Biochemist: The target is the antitoxin SocA-like Panacea domain-containing protein from Roseateles: MPSTAKKIAEYILAAFQEVGDPITTAKLHKLLYYVQGWHLANFDEPAFEERFEAWMHGPSCPEIDALYGDHWHCPITERIAQPKDLGERLQKHVDEIIDLYGVDTGYSLHMRTRYEAPWNEARKDFSRHEPGCTEEISHESMKRFFQAEAARPEAA

The starting binder is: PPMSPEEIEAQIEALLEQLSGLILQYLASSSEDEKDEIEMQMYAVLDALEIALLELARSPRYRGRRNFRGYDRDHEVFREFRQYFR

Computed backbone of the complex, before any changes:
């Protein structure tokens, strides 16, 4: 059974707070996006059911925005209790995503996601800079893209 | 050496002024290519702000405070950015 975006977000926030590097909402959205995309590619099922939308500033989860959206480009500094019952496989998956993307700024992740197929496919007739798009980034589009990424050979 | 809180605050103020100006340029532009360039600049400023705000949030002067002299999520420039770029 999938987890929730809130539970995974709390895990991510607590992990960054533990090492003294709290993150912004903008970065949280992108890390959650990569959690979901890679989970779909690796396990053929979502990590959580909450959807991502193709907002102008990149893939964003409305449920997470409702919780933390007021922070956006400010670090989230309120203390977050680490959730229980995340499950060993999901926790390991999230830790791997943090290792892969957690050193990047929200800007770097924003730029990466806007040049990737899932966001661009969901934009439909919206231009890149046109505000107001709330189109869903489908699991199928995400799975296809991240499966292709997983198939790329390592350079060395 | 690490910046003093006063130096960090001055940097944040300068970056917020830069961001405010870039928002106006973006809204005035009708060219997709020009908007791409302005957006790159806006997000570079936002990255610098993210780093500076994190440094300020670690300071004992601002730890746990809602109002970092207004350098928090309620700052008018951040609210305007959210309004226009959601």
């Amino acid at each position: 059974m999938p987890s929730t975006a809130k539970k995974i977000a709390e895990y991510i926030l607590a992990a960054f707070q533990e090492v003294g590097d709290p993150i912004t909402t903008a970065k949280l959205h992108k890390l959650l996006y990569y959690v979901q995309g890679w989970h779909l590619a690796n396990f053929d099922e979502p990590a959580f059911e909450e959807r991502f939308e193709a907002w102008m500033h990149g893939p964003s989860c409305p449920e997470i925005d409702a919780l933390y959206g007021d922070h956006w480009h400010c670090p989230i500094t309120e203390r977050i209790a680490q959730p229980k019952d995340l499950g060993e496989r999901l926790q390991k998956h999230v830790d791997e995503i943090i290792d892969l993307y957690g050193v990047d700024t929200g800007y770097s992740l924003h730029m990466r996601t806007r040049y990737e197929a899932p966001w661009n496919e969901a934009r439909k007739d919206f231009s890149r800079h046109e505000p107001g798009c709330t189109e869903e980034i489908s699991h199928e589009s995400m799975k296809r893209f991240f499966q292709a990424e997983a198939a790329r050979p390592e350079a060395a | 050496p690490p910046m003093s809180p006063e130096e960090i605050e001055a940097q944040i103020e300068a970056l917020l002024e830069q961001l405010s100006g870039l928002i106006l340029q973006y809204l005035a532009s009708s060219s997709e290519d020009e908007k791409d360039e302005i957006e790159m600049q806006m997000y570079a400023v936002l990255d610098a702000l993210e780093i500076a705000l994190l440094e300020l949030a670690r300071s004992p002067r601002y730890r746990g405070r809602r109002n970092f002299r207004g350098y928090d999520r309620d700052h008018e420039v951040f609210r305007e950015f959210r309004q226009y770029f959601r």

Structural biologist: Every structure and binding effect here is computed rather than measured.

Biochemist: Suppose the binder has phenylalanine in place of Leu54. What happens to binding?

Structural biologist: Little change is predicted. On the binder's second helix, leucine rests against target Pro22 and Pro75. The ring keeps Pro22 and trades Pro75 for Gly20, apparently an even exchange. Only improvements carry forward, so the starting binder remains the current lead.

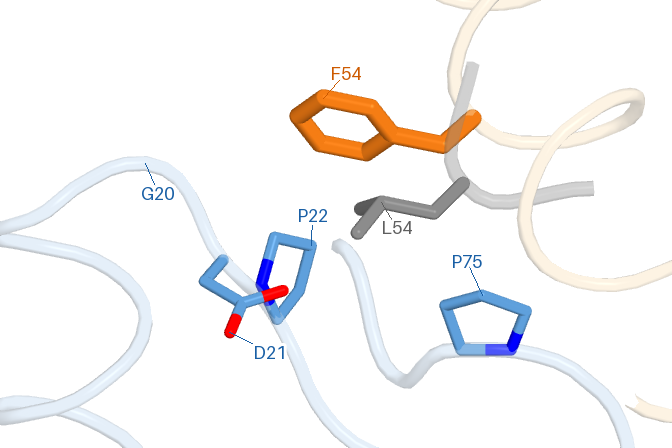
Phenylalanine (orange) in place of Leu54 (gray), with target Gly20, Pro22 and Pro75 (blue). The close-ups each come from a single predicted structure, whose polar contacts are dashed; the text goes by what most predictions agree on, which may be fewer bonds.

Biochemist: Would arginine in place of Tyr43 make a stronger or weaker candidate?

Structural biologist: Neither, by prediction. Both side chains lie against target Tyr107, while the other target contact shifts from His110 to Met111. Arginine's long stem may substitute for the ring.

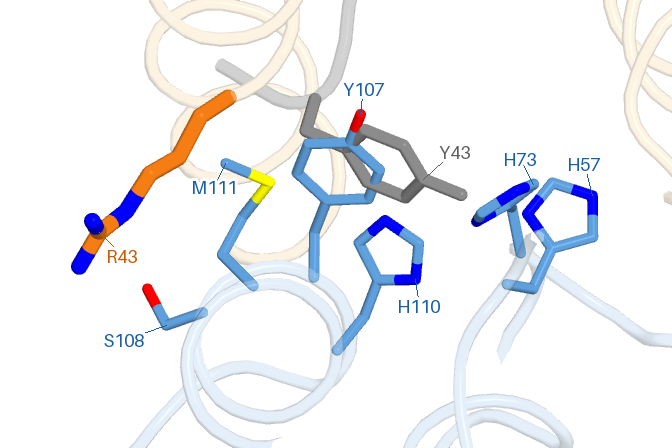
Arginine in place of Tyr43, with target Tyr107, His110 and Met111.

Biochemist: Does valine in place of Tyr26, with leucine in place of Phe78, leave binding intact?

Structural biologist: Yes, essentially untouched in the model. Valine loses tyrosine's hydrogen bonds to target His129, and leucine keeps target His73 but not Cys74. A new backbone hydrogen bond from binder Arg65 to target Thr77 may compensate.

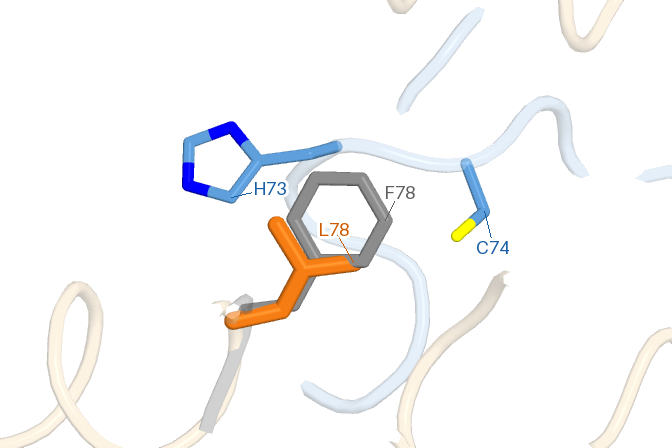
Leucine in place of Phe78, with target His73 and Cys74.

Biochemist: Is tryptophan in place of Arg86 an improvement?

Structural biologist: No, it's predicted to be on par. This terminal residue gives up a salt bridge to target Asp65, keeps target Trp55 and adds His57 and Trp72. Aromatic packing seems to offset the lost charge pair.

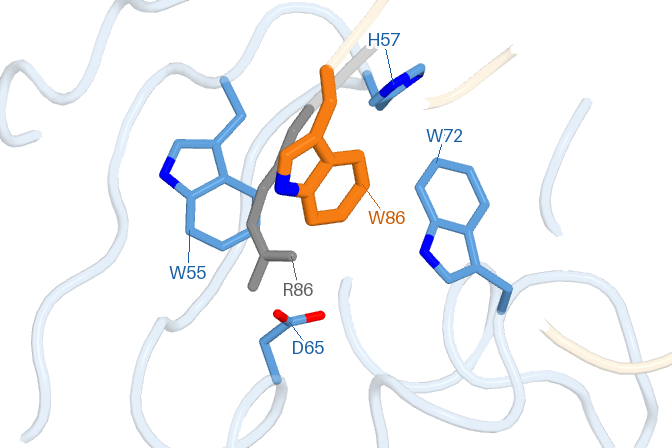
Tryptophan in place of Arg86, with target Trp55, His57, Asp65 and Trp72.

Biochemist: I wonder whether asparagine in place of Asp47 weakens the binder.

Structural biologist: Not weaker, just equivalent, as modelled. Both hydrogen-bond to target Thr105, suggesting the negative charge is dispensable.

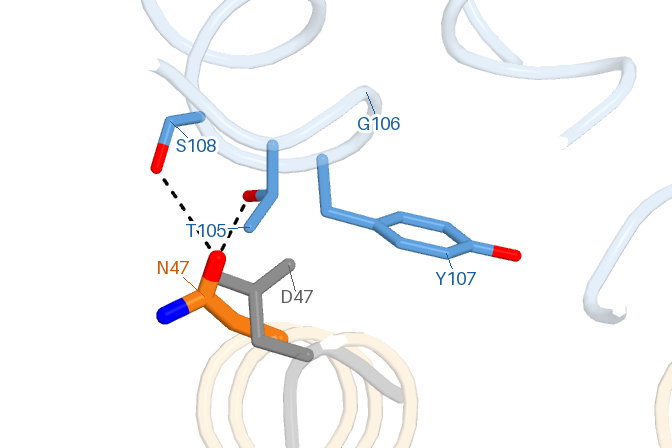
Asparagine in place of Asp47, with target Thr105 and Tyr107.

Biochemist: With glycine in place of Lys35 and arginine in place of Asp36, will it bind worse?

Structural biologist: Yes, worse, by prediction. Both original residues touch target His129, and Asp36 forms a salt bridge with target Arg128. Arginine could repel that partner, and glycine could loosen the helix, but the variant cannot be placed reliably and neither mutation is isolated.

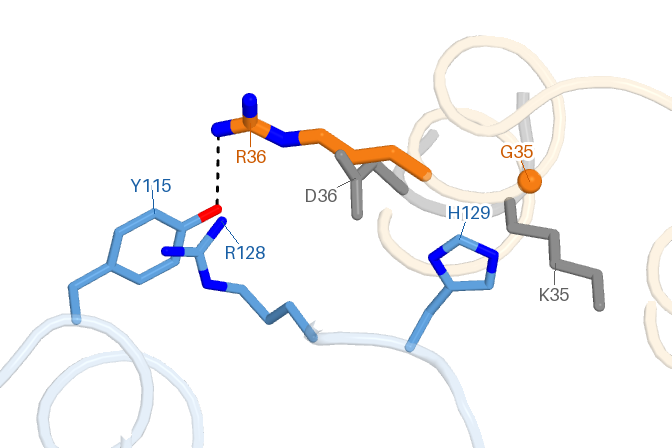
Glycine and arginine in place of Lys35 and Asp36, with target Arg128 and His129.

Biochemist: Suppose we put methionine in place of Arg73. What happens?

Structural biologist: Hardly any change is expected. This loop position still meets target Asp70, though no longer His71, so its positive charge appears to add little.

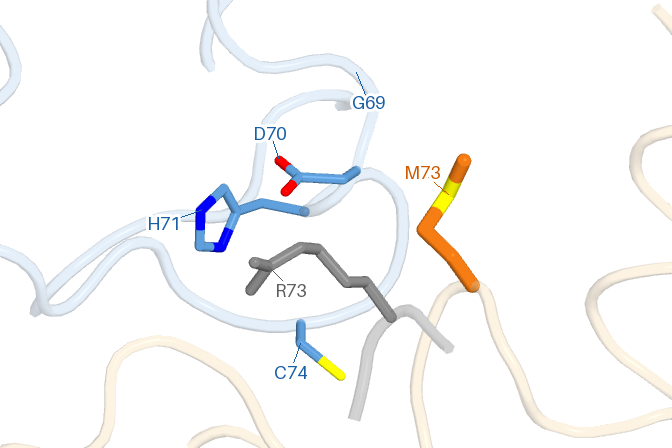
Methionine in place of Arg73, with target Asp70 and His71.

Biochemist: Would tyrosine in place of Arg82 be stronger or weaker?

Structural biologist: It seems equivalent in the model. On the binder's third helix, tyrosine retains target Trp72 and leaves Asp70, which gains a backbone hydrogen bond with binder Arg73.

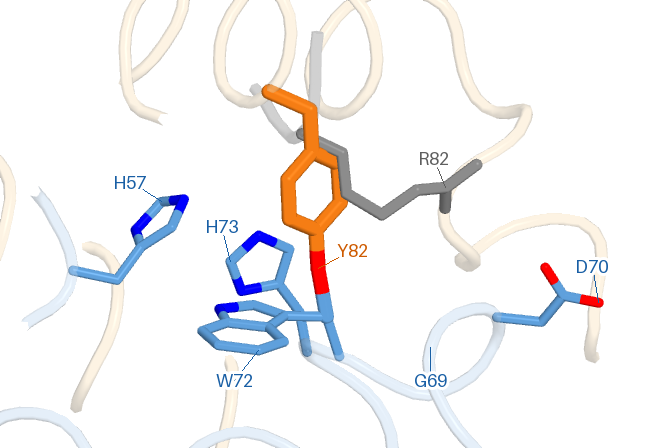
Tyrosine in place of Arg82, with target Asp70 and Trp72.

Biochemist: Does binding survive arginine in place of Glu32 and valine in place of Lys35?

Structural biologist: No, predicted binding is severely impaired. The original pair lies against target His129, and the variant has no trustworthy bound arrangement. Added positive charge near target Arg128 may hurt, as may valine's poor fit in helices, but this trial cannot separate them.

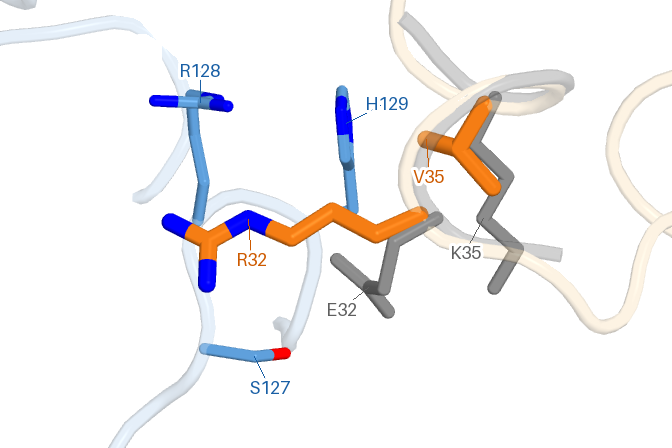
Arginine and valine in place of Glu32 and Lys35, overlaid on the earlier pose, with target Arg128 and His129.

Biochemist: Is glutamate in place of Met40, with leucine in place of Phe78, an improvement over the current lead?

Structural biologist: Yes, a predicted improvement, and both carry forward. Methionine only grazes target Tyr107, glutamate finds no lasting partner, and leucine keeps just target His73, so their contacts don't explain it. The gain may come from a binder loop, where Phe68 now meets target Cys74 and Asp72 hydrogen-bonds to the target backbone at Trp72 and His73.

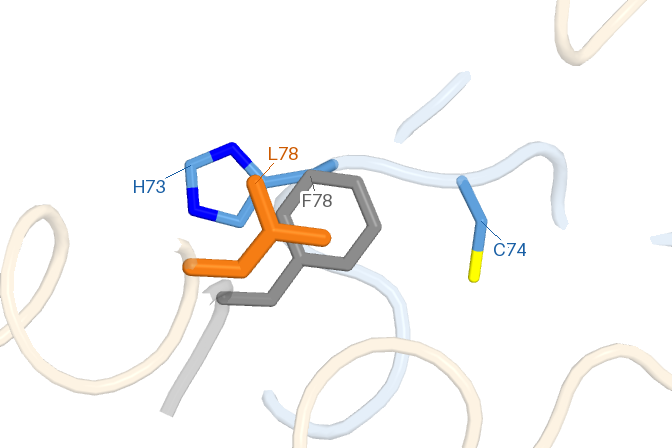
Leucine in place of Phe78, with target His73 and Cys74.

Biochemist: Might leucine in place of Tyr43, with proline in place of Asp47, weaken it?

Structural biologist: No, it's computed to be equivalent. Hydrogen bonds to target His110, Arg114 and Thr105 disappear, but both new residues touch target Tyr107. Fresh packing elsewhere, including binder Tyr84 against target Pro131, may balance the loss.

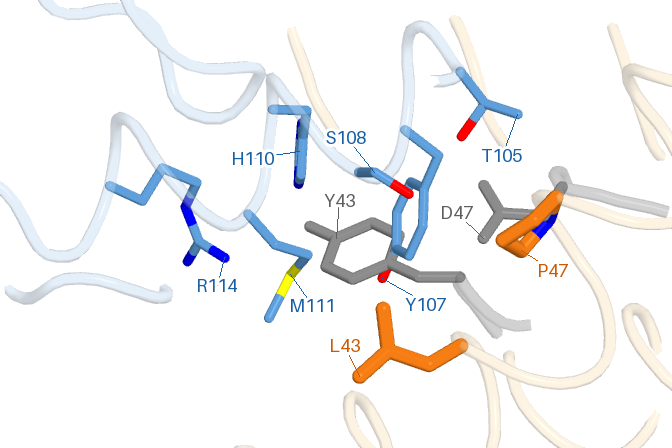
Leucine and proline in place of Tyr43 and Asp47, with target Thr105, Tyr107 and Met111.

Biochemist: Is valine in place of Leu54 going to bind worse?

Structural biologist: No, better, by prediction, so it joins the current lead. Leucine reaches target Asp21, Pro22 and Pro75, and valine only Pro75. Since phenylalanine brings no gain, a compact side chain may fit best, though the contacts alone don't show why.

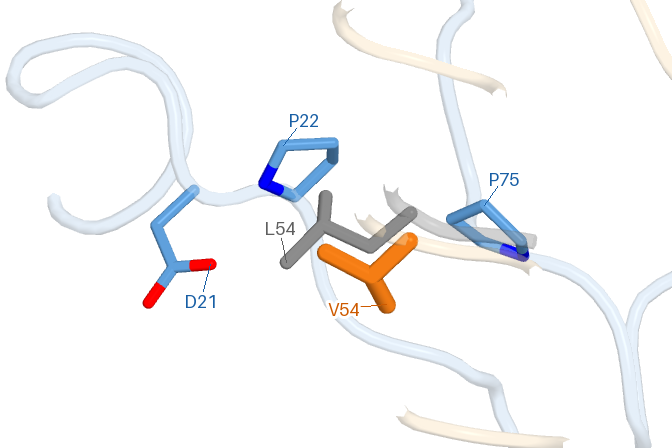
Valine in place of Leu54, with target Asp21, Pro22 and Pro75.

Biochemist: Suppose serine goes in place of Asp47. What follows?

Structural biologist: Binding is expected to improve, and serine stays. It preserves the hydrogen bond and packing with target Thr105, while binder Tyr43 gains contact with target Arg114. Asparagine also removes the charge without helping, albeit in an earlier design, so serine's small size may matter.

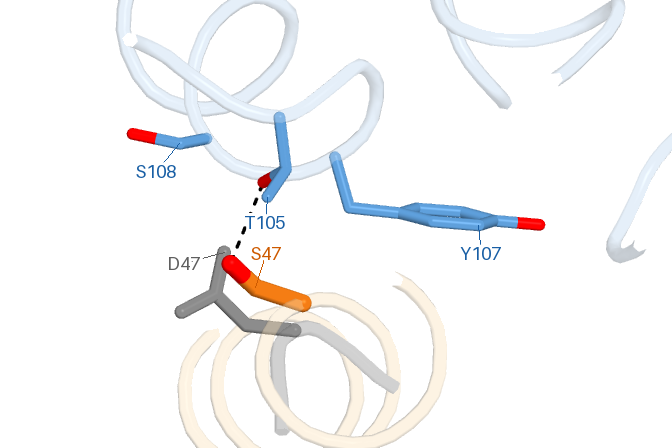
Serine in place of Asp47, with target Thr105 and Tyr107.

Biochemist: Would serine in place of Ala57 strengthen or weaken it?

Structural biologist: Neither, the prediction suggests. Both merely brush target Pro75 and Thr77, and the hydroxyl finds no hydrogen-bond partner on the target.

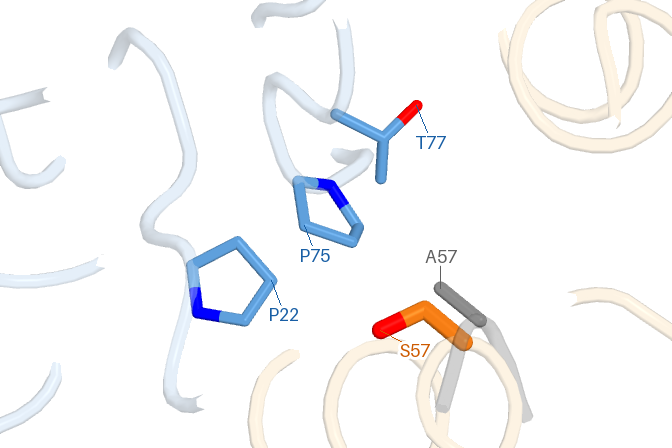
Serine in place of Ala57, with target Pro22, Pro75 and Thr77.

Biochemist: Does methionine in place of Phe85 leave binding intact?

Structural biologist: No, it impairs modelled binding. Methionine keeps the contact with target Met56 and the backbone hydrogen bond to His57, but a flexible chain may anchor the binder's tail less well than a ring. Elsewhere, hydrogen bonds from binder Glu32, Glu40 and Glu50 are lost, although other contacts form.

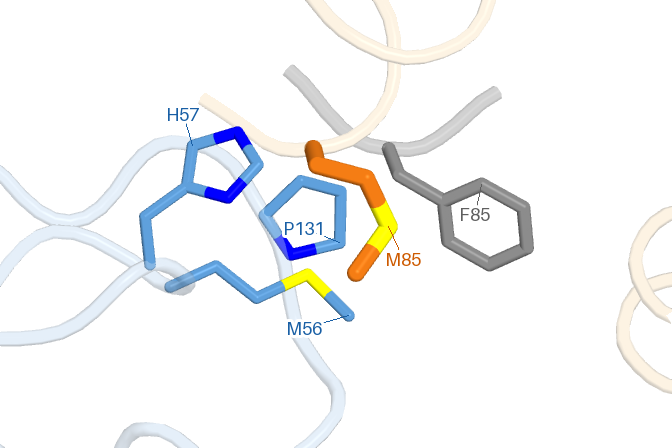
Methionine in place of Phe85, with target Met56, His57 and Pro131.

Biochemist: Is leucine in place of Asp72 an improvement?

Structural biologist: No, it's a large predicted step backward. Aspartate hydrogen-bonds to the target backbone at Trp72, His73 and Cys74, and to the His73 side chain. Leucine's side chain cannot do this and touches only Cys74, probably leaving the binder loop poorly anchored.

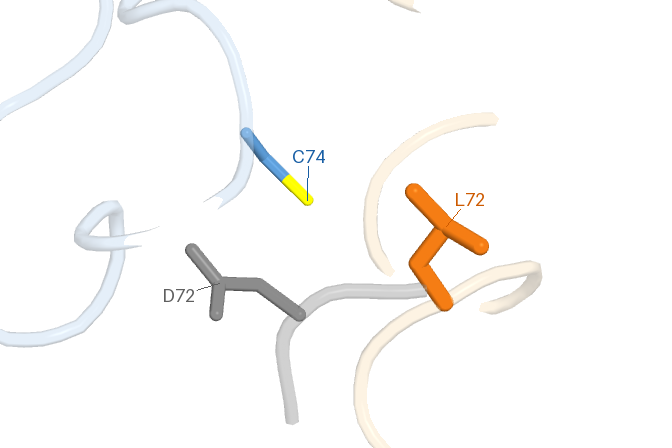
Leucine in place of Asp72, with target Cys74 and the old binder overlaid on the new pose.

Biochemist: Can you tell me whether alanine in place of Glu39 makes a weaker binder?

Structural biologist: Stronger, in fact, by prediction, and the mutation is kept. Glutamate pairs with target Arg114 and leans on His129, while alanine scarcely reaches either. Binder Asp36 and Glu40 form salt bridges with that arginine in this variant, so a third acid may be surplus. Binder Arg58 also gains a salt bridge with target Asp21.

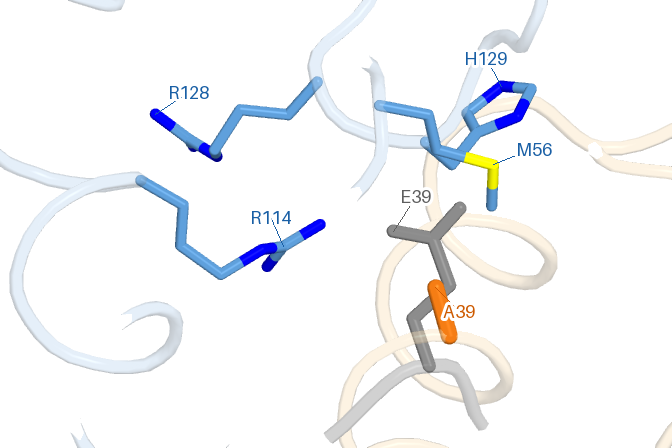
Alanine in place of Glu39, with target Arg114, Arg128 and His129.

Biochemist: Which design comes out best?

Structural biologist: This one, predicted to bind far better than the start: PPMSPEEIEAQIEALLEQLSGLILQYLASSSEDEKDEIAEQMYAVLSALEIALVELARSPRYRGRRNFRGYDRDHEVLREFRQYFR

It carries Ala39, Glu40, Ser47, Val54 and Leu78, and its interface is modelled with confidence.

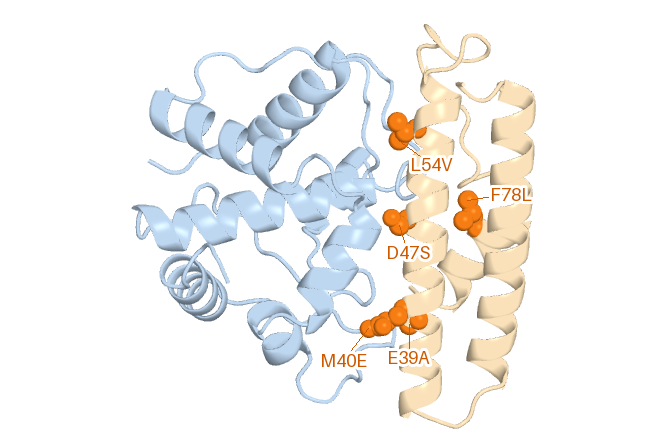
The final complex, with the target pale blue, the binder pale orange and changed side chains as orange spheres.

Biochemist: What does this target want from a binder?

Structural biologist: The predictions favor acids at binder positions 32, 36 and 40, facing target Arg114, Arg128 and His129, with a small residue at 39. Further along that helix, they favor a small hydrogen-bonding side chain at 47 for target Thr105 and a compact hydrophobic one at 54 for target Pro75. Beyond it, they favor aspartate at 72 to grip the target backbone around His73, and phenylalanine at 85 against target Met56.

Binder positions 43, 57, 73, 82 and 86 appear more forgiving. The predictions argue against a hydrophobic residue at 72, methionine at 85, and arginine at 32 or 36 combined with losing Lys35.